Target, the lipoyl-binding domain of glycine cleavage system H protein from Porphyromonas gingivalis: VVFIGITDYAQGELGEIVYVDVTTEGETLEADEVFGSIEAVKTVSDLMMPIAGEVLEVNPDLEEQPELVNSDPYGAGWIIKVK

Starting antibody Fv: VH: EVQLVESGGGLVQPGGSLRLSCAASGFTLSKYNMNWVRQAPGKGLEWVGEIRNYRGDGTTHYAESVKGRFTISRDDSKNSLYLQMNSLKTEDTAVYYCARLMVTVYSGGSFARYFDPWGQGTTVTVSS VL: DIVMTQTPLSLSVTPGQPASISCKSSQSLVSSNGFTYLNWVLQKPGQSPQRLIYEVSNRFSGVPDRFSGSGSGTDFTLKISRVEAEDVGVYYCMQALDLYTFGQGTKLEIK

Predicted complex (target, then binder):
């Protein structure tokens, strides 16, 4: 089981994140396949799978606190859990 | 399938106006910044302008060569992008493409901003 | 305005031989977070442009590994290690740091 998020550099480039949209929970995806999107103030960005796997869980905290991706990208700001 | 299809090109006299359309399918247009790019006969690609997504409140930007003459708009309920071209000049003769701006966060730390897809283009000829 | 300058503007290459295209930007394409917004775009004869390489050196899916990109800051290079007939077309570098600007294009032909 692996936790997937974005780097501190990537969250800085996106700016303030206002919504994280993942509708692929329960799906098996290939590497470099889109698993979701991030909506920032100025842009919407696709999120790509780093490895092939099944999307087991989407971080439930991001629904109310999407800014965790900005403030704690390597910790509480994880986005999906993959097997 | 993700697709863009331009239409509305044709022959127009200098000083005239023309409105191009770009129909999007296979994705939700409102989420993406959209662009127009043109290519004069035998020449290279020239960016014309952008219109930002719903978060960017439809803000537009234009190349200097078209500022004040061209207006980009979008109708997200129709999944369509438009280019209104006024005060047309012979140098506006070109194939006009619409293109979606992709912003992609890749594994391995790459961060990309690129156009995909491109439409097939529609030809505008400005001639007496 | 960021100006993109390509050299050469035309190449005629014997099949199986390498090709090299230079692209120079009028200012650095590196963002404050360290991302370099330099892409390569290919337009094959009679077709719409298509993506080739993102962020200097990364091939998009389906792009053969004979294509490689390199460079940093303001100086960038696209190389084709062994040119094939299907590689004919016009190659554009494109910056995406501050709006969008294309180079003039380099037409690749088979000799």
């Amino acid at each position: 089981v692996v936790f997937i998020g974005i780097t501190d550099y990537a969250q800085g480039e996106l700016g303030e994140i206002v919504y994280v949209d993942v509708t692929t929970e329960g799906e098996t995806l290939e590497a470099d396949e889109v698993f979701g999107s991030i909506e920032a103030v100025k842009t919407v960005s696709d999120l790509m799978m780093p490895i092939a796997g099944e999307v087991l869980e989407v971080n439930p905290d991001l629904e109310e606190q999407p800014e965790l991706v900005n403030s704690d990208p390597y910790g509480a700001g994880w986005i999906i859990k993959v097997k | 399938e993700v697709q863009l299809v331009e239409s509305g090109g044709g022959l127009v006299q200098p000083g005239g106006s023309l409105r191009l359309s770009c129909a999007a399918s296979g994705f939700t247009l409102s989420k993406y910044n959209m662009n127009w790019v043109r290519q004069a006969p035998g020449k290279g690609l020239e960016w014309v302008g952008e219109i930002r997504n719903y978060r960017g409140d439809g803000t537009t930007h234009y190349a200097e060569s078209v500022k004040g003459r061209f207006t980009i708009s979008r109708d997200d309920s129709k999944n369509s992008l438009y280019l209104q071209m006024n005060s047309l000049k012979t140098e506006d003769t070109a194939v006009y493409y619409c293109a979606r701006l992709m912003v992609t966060v890749y594994s391995g730390g790459s961060f990309a901003r690129y156009f995909d897809p491109w439409g097939q283009g529609t030809t505008v000829t400005v001639s007496s | 305005d960021i100006v993109m300058t390509q050299t050469p503007l035309s190449l005629s290459v014997t099949p199986g031989q390498p090709a090299s295209i230079s692209c120079k930007s009028s200012q650095s394409l590196v963002s404050s977070n360290g991302f370099t917004y330099l892409n390569w775009v290919l337009q094959k004869p009679g077709q719409s442009p298509q993506r080739l390489i993102y962020e200097v050196s990364n091939r998009f899916s389906g792009v053969p590994d004979r294509f490689s990109g390199s460079g940093s800051g303001t100086d960038f290079t696209l190389k084709i290690s062994r040119v094939e007939a299907e590689d004919v077309g016009v190659y554009y570098c494109m910056q995406a740091l501050d709006l969008y600007t294309f180079g003039q294009g380099t037409k690749l032909e088979i000799k």

The site spans a helical patch of the target, from Tyr9 to Leu14, and strands carrying Glu39 and Ser45 to Met48. Light CDR1 meets the helix, heavy CDR3 touches both helix and strand, and heavy CDR2 reaches target Glu39. Numbering is sequential along each chain. All structures and binding effects described here are computed, and none is measured.

## Design 1

What does heavy V105D, in CDR3, do to predicted binding?

Prediction: It is reduced. Heavy Val105 rests against target Ile6 and Leu47, while its backbone hydrogen bonds to the backbones of target Asp46 and Met48. The aspartate design cannot be placed reliably, probably because burying a charge among nonpolar side chains is costly. The starting Fv remains the working design.

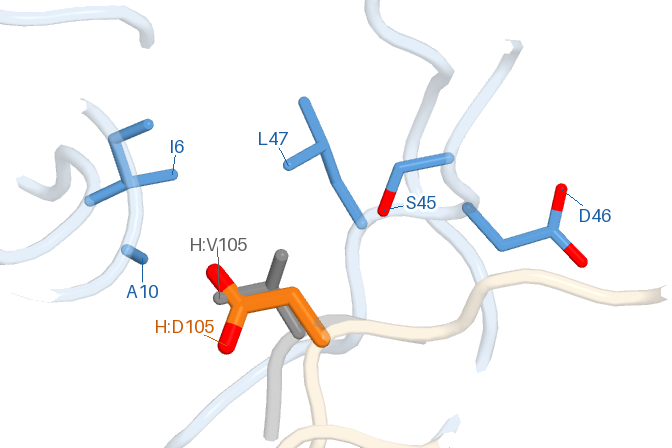
Heavy V105D is shown with target Ile6, Ala10, Ser45, Asp46 and Leu47, the old side chain in gray, the new in orange and the target in blue. These views use one predicted model apiece and draw its polar contacts as dashes; the text follows the consensus of the predictions, so the two can differ.

## Design 2

How does light F35P, in CDR1, fare?

Prediction: The substitution is computed to be strongly unfavorable and is dropped. Light Phe35 lies across target Tyr9, Ala10 and Glu13, whereas proline yields no dependable complex. It removes the aromatic surface covering the helix and may also bend the loop.

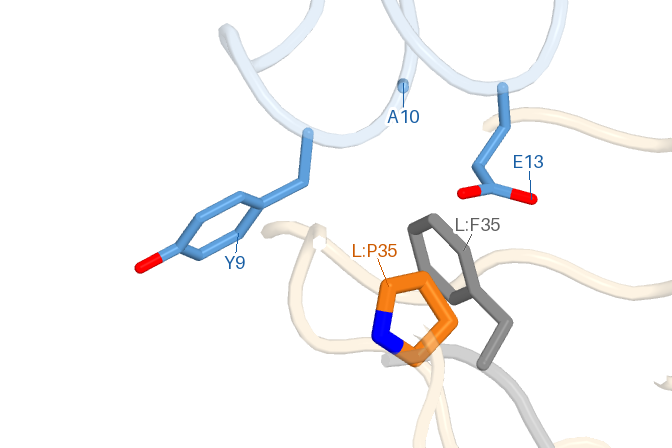
Light F35P appears beside target Tyr9, Ala10 and Glu13.

## Design 3

What follows from light S31Y, in the same loop?

Prediction: Modelled binding is greatly reduced, so serine stays. Light Ser31 hydrogen bonds to target Glu13; with tyrosine, the antibody's position becomes uncertain. Tyrosine also has a hydroxyl, but its bulky ring probably holds it too far out to serve the same carboxylate.

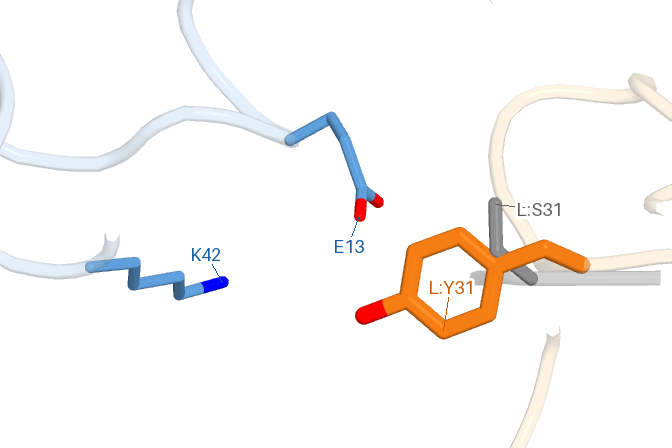
Light S31Y is drawn with target Glu13 and Lys42.

## Design 4

What is the effect of heavy N33Y, in CDR1?

Prediction: Computed binding is essentially unchanged. Heavy Asn33 has no consistent partner, while tyrosine leans on target Lys42 and hydrogen bonds to its backbone. Elsewhere, heavy Val103 gains target Thr43 and light Asn33 gains target Tyr9, but heavy Val105 loses target Leu47. These shifts may offset one another, and the substitution is not kept.

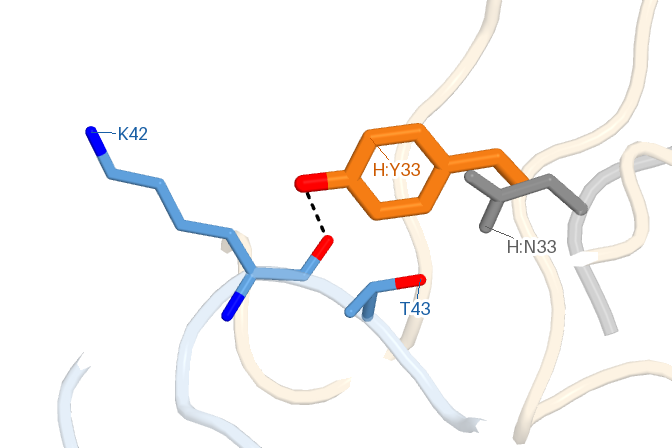
Heavy N33Y is shown near target Lys42 and Thr43.

## Design 5

How does heavy R55L/V105L, spanning CDR2 and CDR3, compare with the working design?

Prediction: Expected binding is about level. Heavy Leu55 still touches target Glu39 but lacks arginine's salt bridge. Heavy Leu105 keeps target Ile6, exchanges Leu47 for Ala10, and retains backbone pairing with Asp46 but not Met48. The contacts do not explain why these losses cost so little, and the individual effects cannot be separated. Neither substitution is retained.

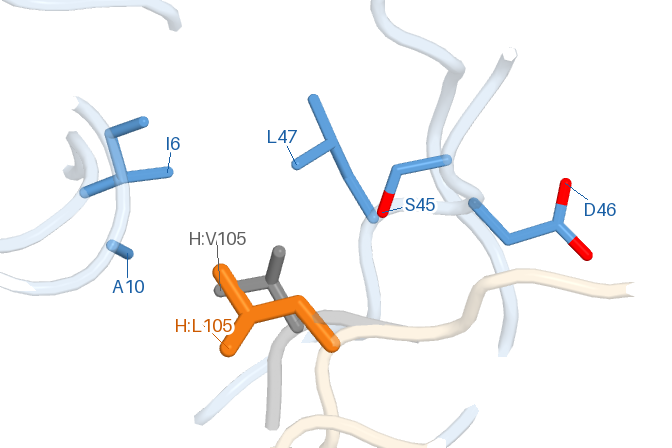
Heavy V105L appears with target Ile6, Ala10, Ser45, Asp46 and Leu47.

## Design 6

What happens with light F35L?

Prediction: Computed binding is sharply reduced. The light Phe35 contacts with target Tyr9, Ala10 and Glu13 give way to a poorly defined complex. Since leucine and proline both fare badly, the helix seems to need a broad, flat ring as well as nonpolar character. Phenylalanine stays.

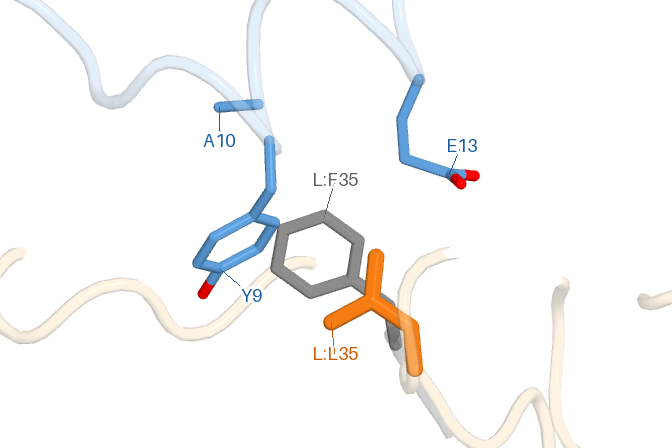
Light F35L is drawn against target Tyr9, Ala10 and Glu13.

## Design 7

How does the interface respond to heavy V105K?

Prediction: Lysine is computed to be highly unfavorable and is set aside. Valine's fit against target Ile6 and Leu47 is replaced by no trustworthy arrangement. With aspartate also unfavorable, this nonpolar spot appears to resist charge of either sign.

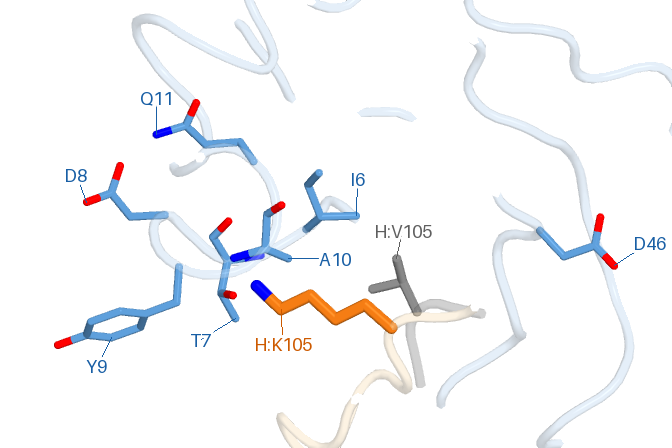
Heavy V105K, laid onto the earlier design's pose, is shown with target Ile6 through Gln11 and Asp46.

## Design 8

What does heavy S107Y, in CDR3, bring about?

Prediction: Modelled binding is reduced. Heavy Ser107 touches target Pro50, while the tyrosine design has no clear docking position. A long, rigid ring may be hard to accommodate here. The working design stays as it is.

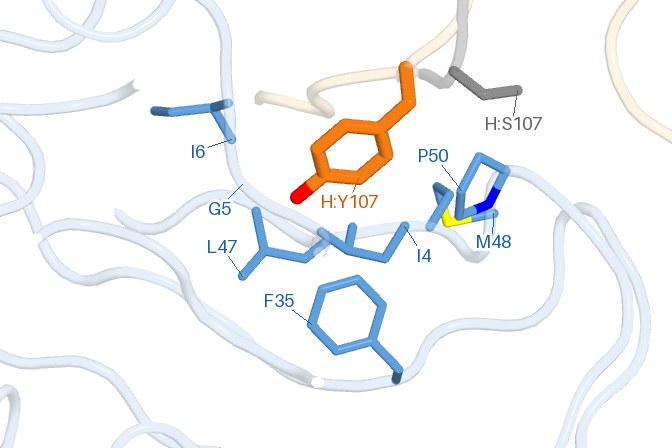
Heavy S107Y appears among target Ile4, Gly5, Ile6, Phe35, Leu47, Met48 and Pro50.

## Design 9

What results from heavy Y106F/light N33H?

Prediction: Together they leave predicted binding roughly unchanged. In CDR3, heavy Phe106 lies on target Met48 as tyrosine does, suggesting that this contact needs no hydroxyl. In CDR1, light His33 preserves asparagine's contacts with target Gly12 and Glu13, including the hydrogen bond to Glu13. The pair is not carried forward.

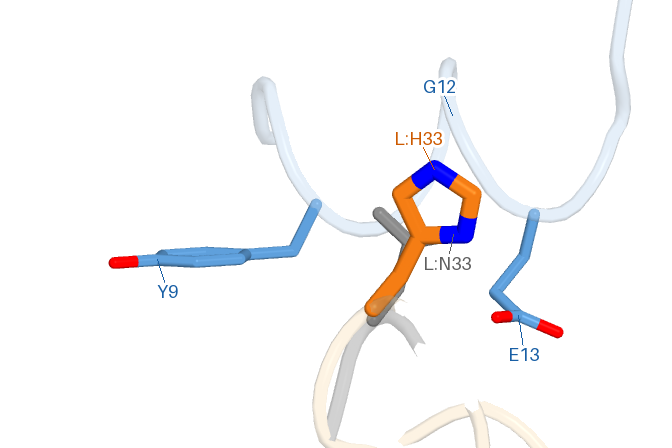
Light N33H is shown with target Tyr9, Gly12 and Glu13.

## Design 10

How does heavy S107I fare?

Prediction: Computed binding is improved. Serine reaches only target Pro50, whereas isoleucine also covers Ile4, Gly5 and Ile6. Elsewhere, heavy Tyr32 gains a hydrogen bond to target Asp46, and heavy Arg55 meets target Val44. Given the tyrosine result, this nonpolar patch probably rewards a compact, branched shape more than sheer size. Heavy S107I joins the working design.

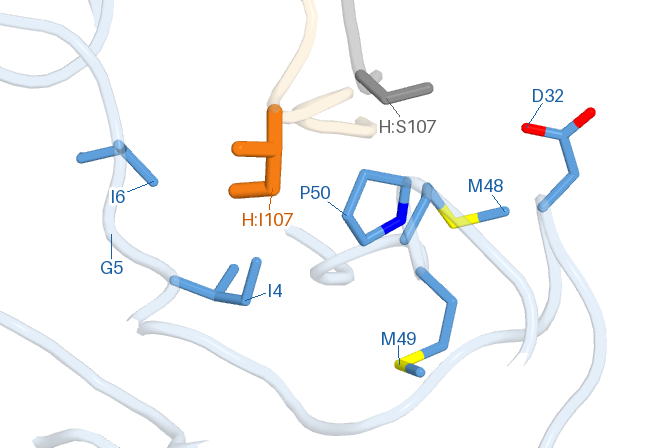
Heavy S107I is drawn with target Ile4, Gly5, Ile6, Asp32, Met48, Met49 and Pro50.

## Design 11

What is the effect of heavy F111H, in CDR3?

Prediction: Expected binding is markedly reduced. Heavy Phe111 nestles against target Ala10, Glu13 and Leu14, but histidine leaves the complex unresolved. Its smaller, more polar ring is probably a poor cover for this face of the helix. Phenylalanine is retained.

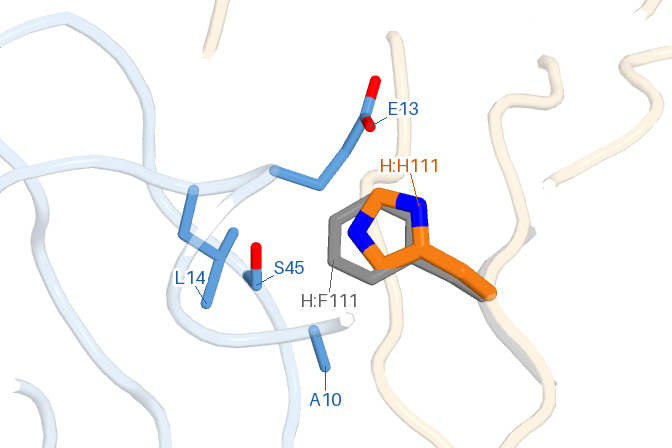
Heavy F111H appears beside target Ala10, Glu13, Leu14 and Ser45.

## Design 12

What follows from heavy T104F, in the same loop?

Prediction: This is computed to be very unfavorable, and threonine stays. Heavy Thr104 contacts target Met48 and sits between residues that pair with the target backbone. No reliable placement emerges with phenylalanine, whose bulk may keep the backbones apart.

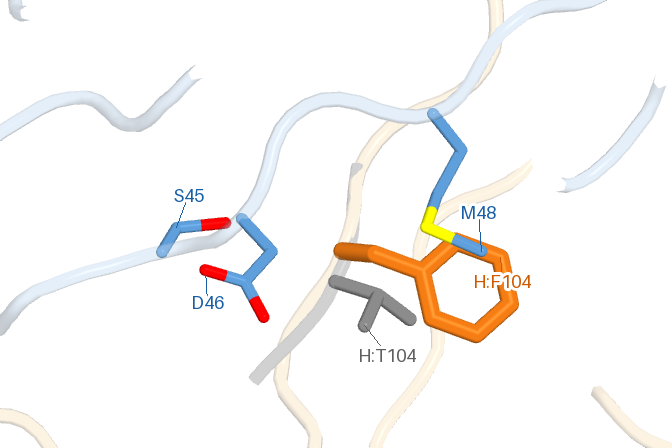
Heavy T104F is shown near target Ser45, Asp46 and Met48.

## Design 13

What happens with heavy G56E, in CDR2?

Prediction: Modelled binding is greatly improved. Heavy Gly56 only grazes target Lys42, while glutamate lies against both Val41 and Lys42. Its charge may suit the nearby lysine, although no salt bridge between them is modelled.

Neighboring contacts shift too. Heavy Lys31 gains packing and a salt bridge with target Glu39, and heavy Tyr32 trades its hydrogen bond to target Asp46 for contact with Val44. Heavy Tyr54 loses its hydrogen bond to target Glu39, and heavy Arg55 leaves target Val44. The benefit may come partly from this rearrangement. Heavy G56E is carried forward.

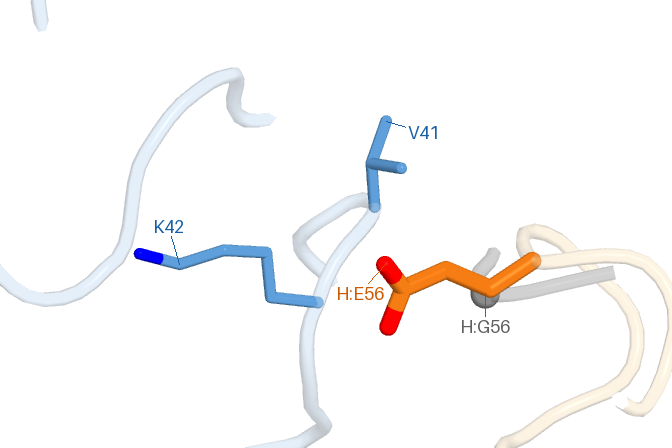
Heavy G56E is drawn with target Val41 and Lys42, the old binder laid onto the new pose.

## Design 14

How does heavy V105I compare with the working design?

Prediction: Isoleucine is computed to be favorable. It keeps valine's contacts with target Ile6 and Leu47 and the backbone pairing with Asp46 and Met48, while also reaching Leu14 and Ser45. Heavy Val103 loses a backbone hydrogen bond to target Ser45. The extra carbon probably fills spare room while preserving the beta branching that suits an extended backbone. The working design takes up heavy V105I.

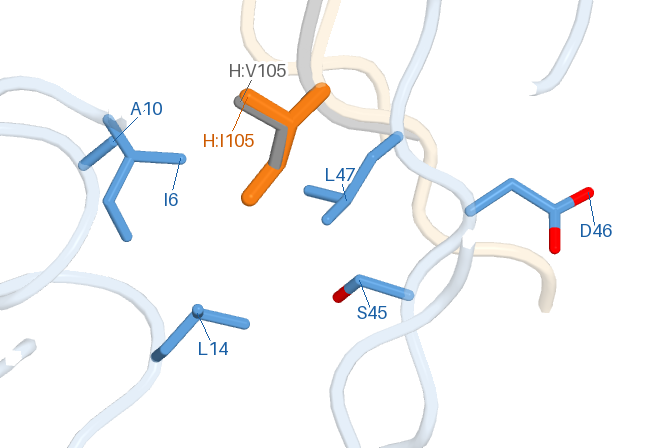
Heavy V105I appears with target Ile6, Ala10, Leu14, Ser45, Asp46 and Leu47.

## Design 15

What results from heavy Y32D/M102K, in CDR1 and CDR3?

Prediction: The pair improves predicted binding and is kept. Heavy Met102 by now only brushes target Asp46, whereas lysine forms a salt bridge with it. Heavy Asp32 retains little of tyrosine's contact with target Val44, and heavy Val103 and Ile105 gain backbone hydrogen bonds to target Ser45. Charge pairing is a plausible contributor, but neither substitution is tested alone.

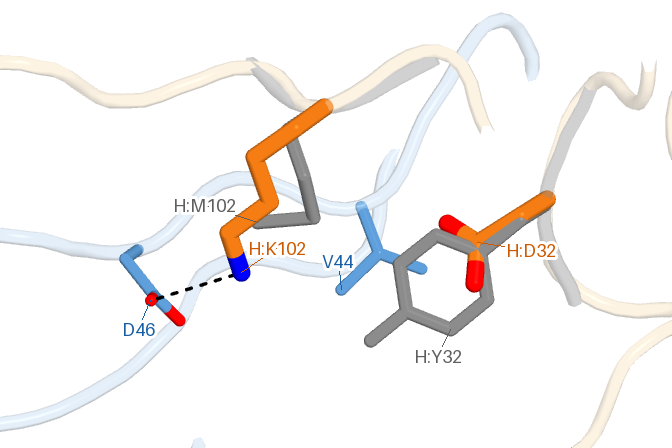
Heavy Y32D/M102K is shown with target Val44 and Asp46.

## What the target favors

The best design overall carries heavy Y32D/G56E/M102K/V105I/S107I, and its predicted binding is greatly improved over the start: VH: EVQLVESGGGLVQPGGSLRLSCAASGFTLSKDNMNWVRQAPGKGLEWVGEIRNYREDGTTHYAESVKGRFTISRDDSKNSLYLQMNSLKTEDTAVYYCARLKVTIYIGGSFARYFDPWGQGTTVTVSS VL: DIVMTQTPLSLSVTPGQPASISCKSSQSLVSSNGFTYLNWVLQKPGQSPQRLIYEVSNRFSGVPDRFSGSGSGTDFTLKISRVEAEDVGVYYCMQALDLYTFGQGTKLEIK

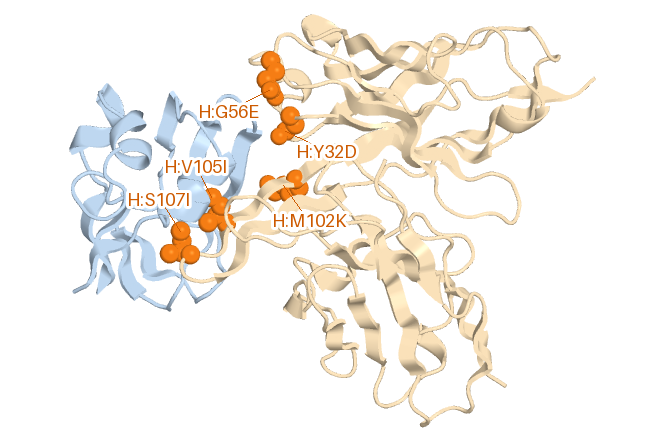
The whole final complex is shown with the target pale blue, the binder pale orange and side chains that differ from the start as orange spheres.

The predictions favor a heavy CDR3 whose Val103, Ile105 and Ile107 pair with the target backbone at Asp46 and Met48. Branched, nonpolar side chains suit the adjoining surface, with isoleucine the best tried at heavy 105 and 107. At the target helix, they favor phenylalanine at light 35 and heavy 111, with light Ser31, Asn33 and Tyr37 hydrogen bonding to target Glu13.

Around this core, the favored design sets heavy Lys31 and Arg55 against target Glu39, heavy Glu56 against target Val41, and heavy Lys102, tested only alongside heavy Asp32, against target Asp46.

The predictions argue against charge at heavy 105, against the aromatic rings tried at heavy 104, heavy 107 and light 31, and against smaller or more polar replacements for the phenylalanines on the helix.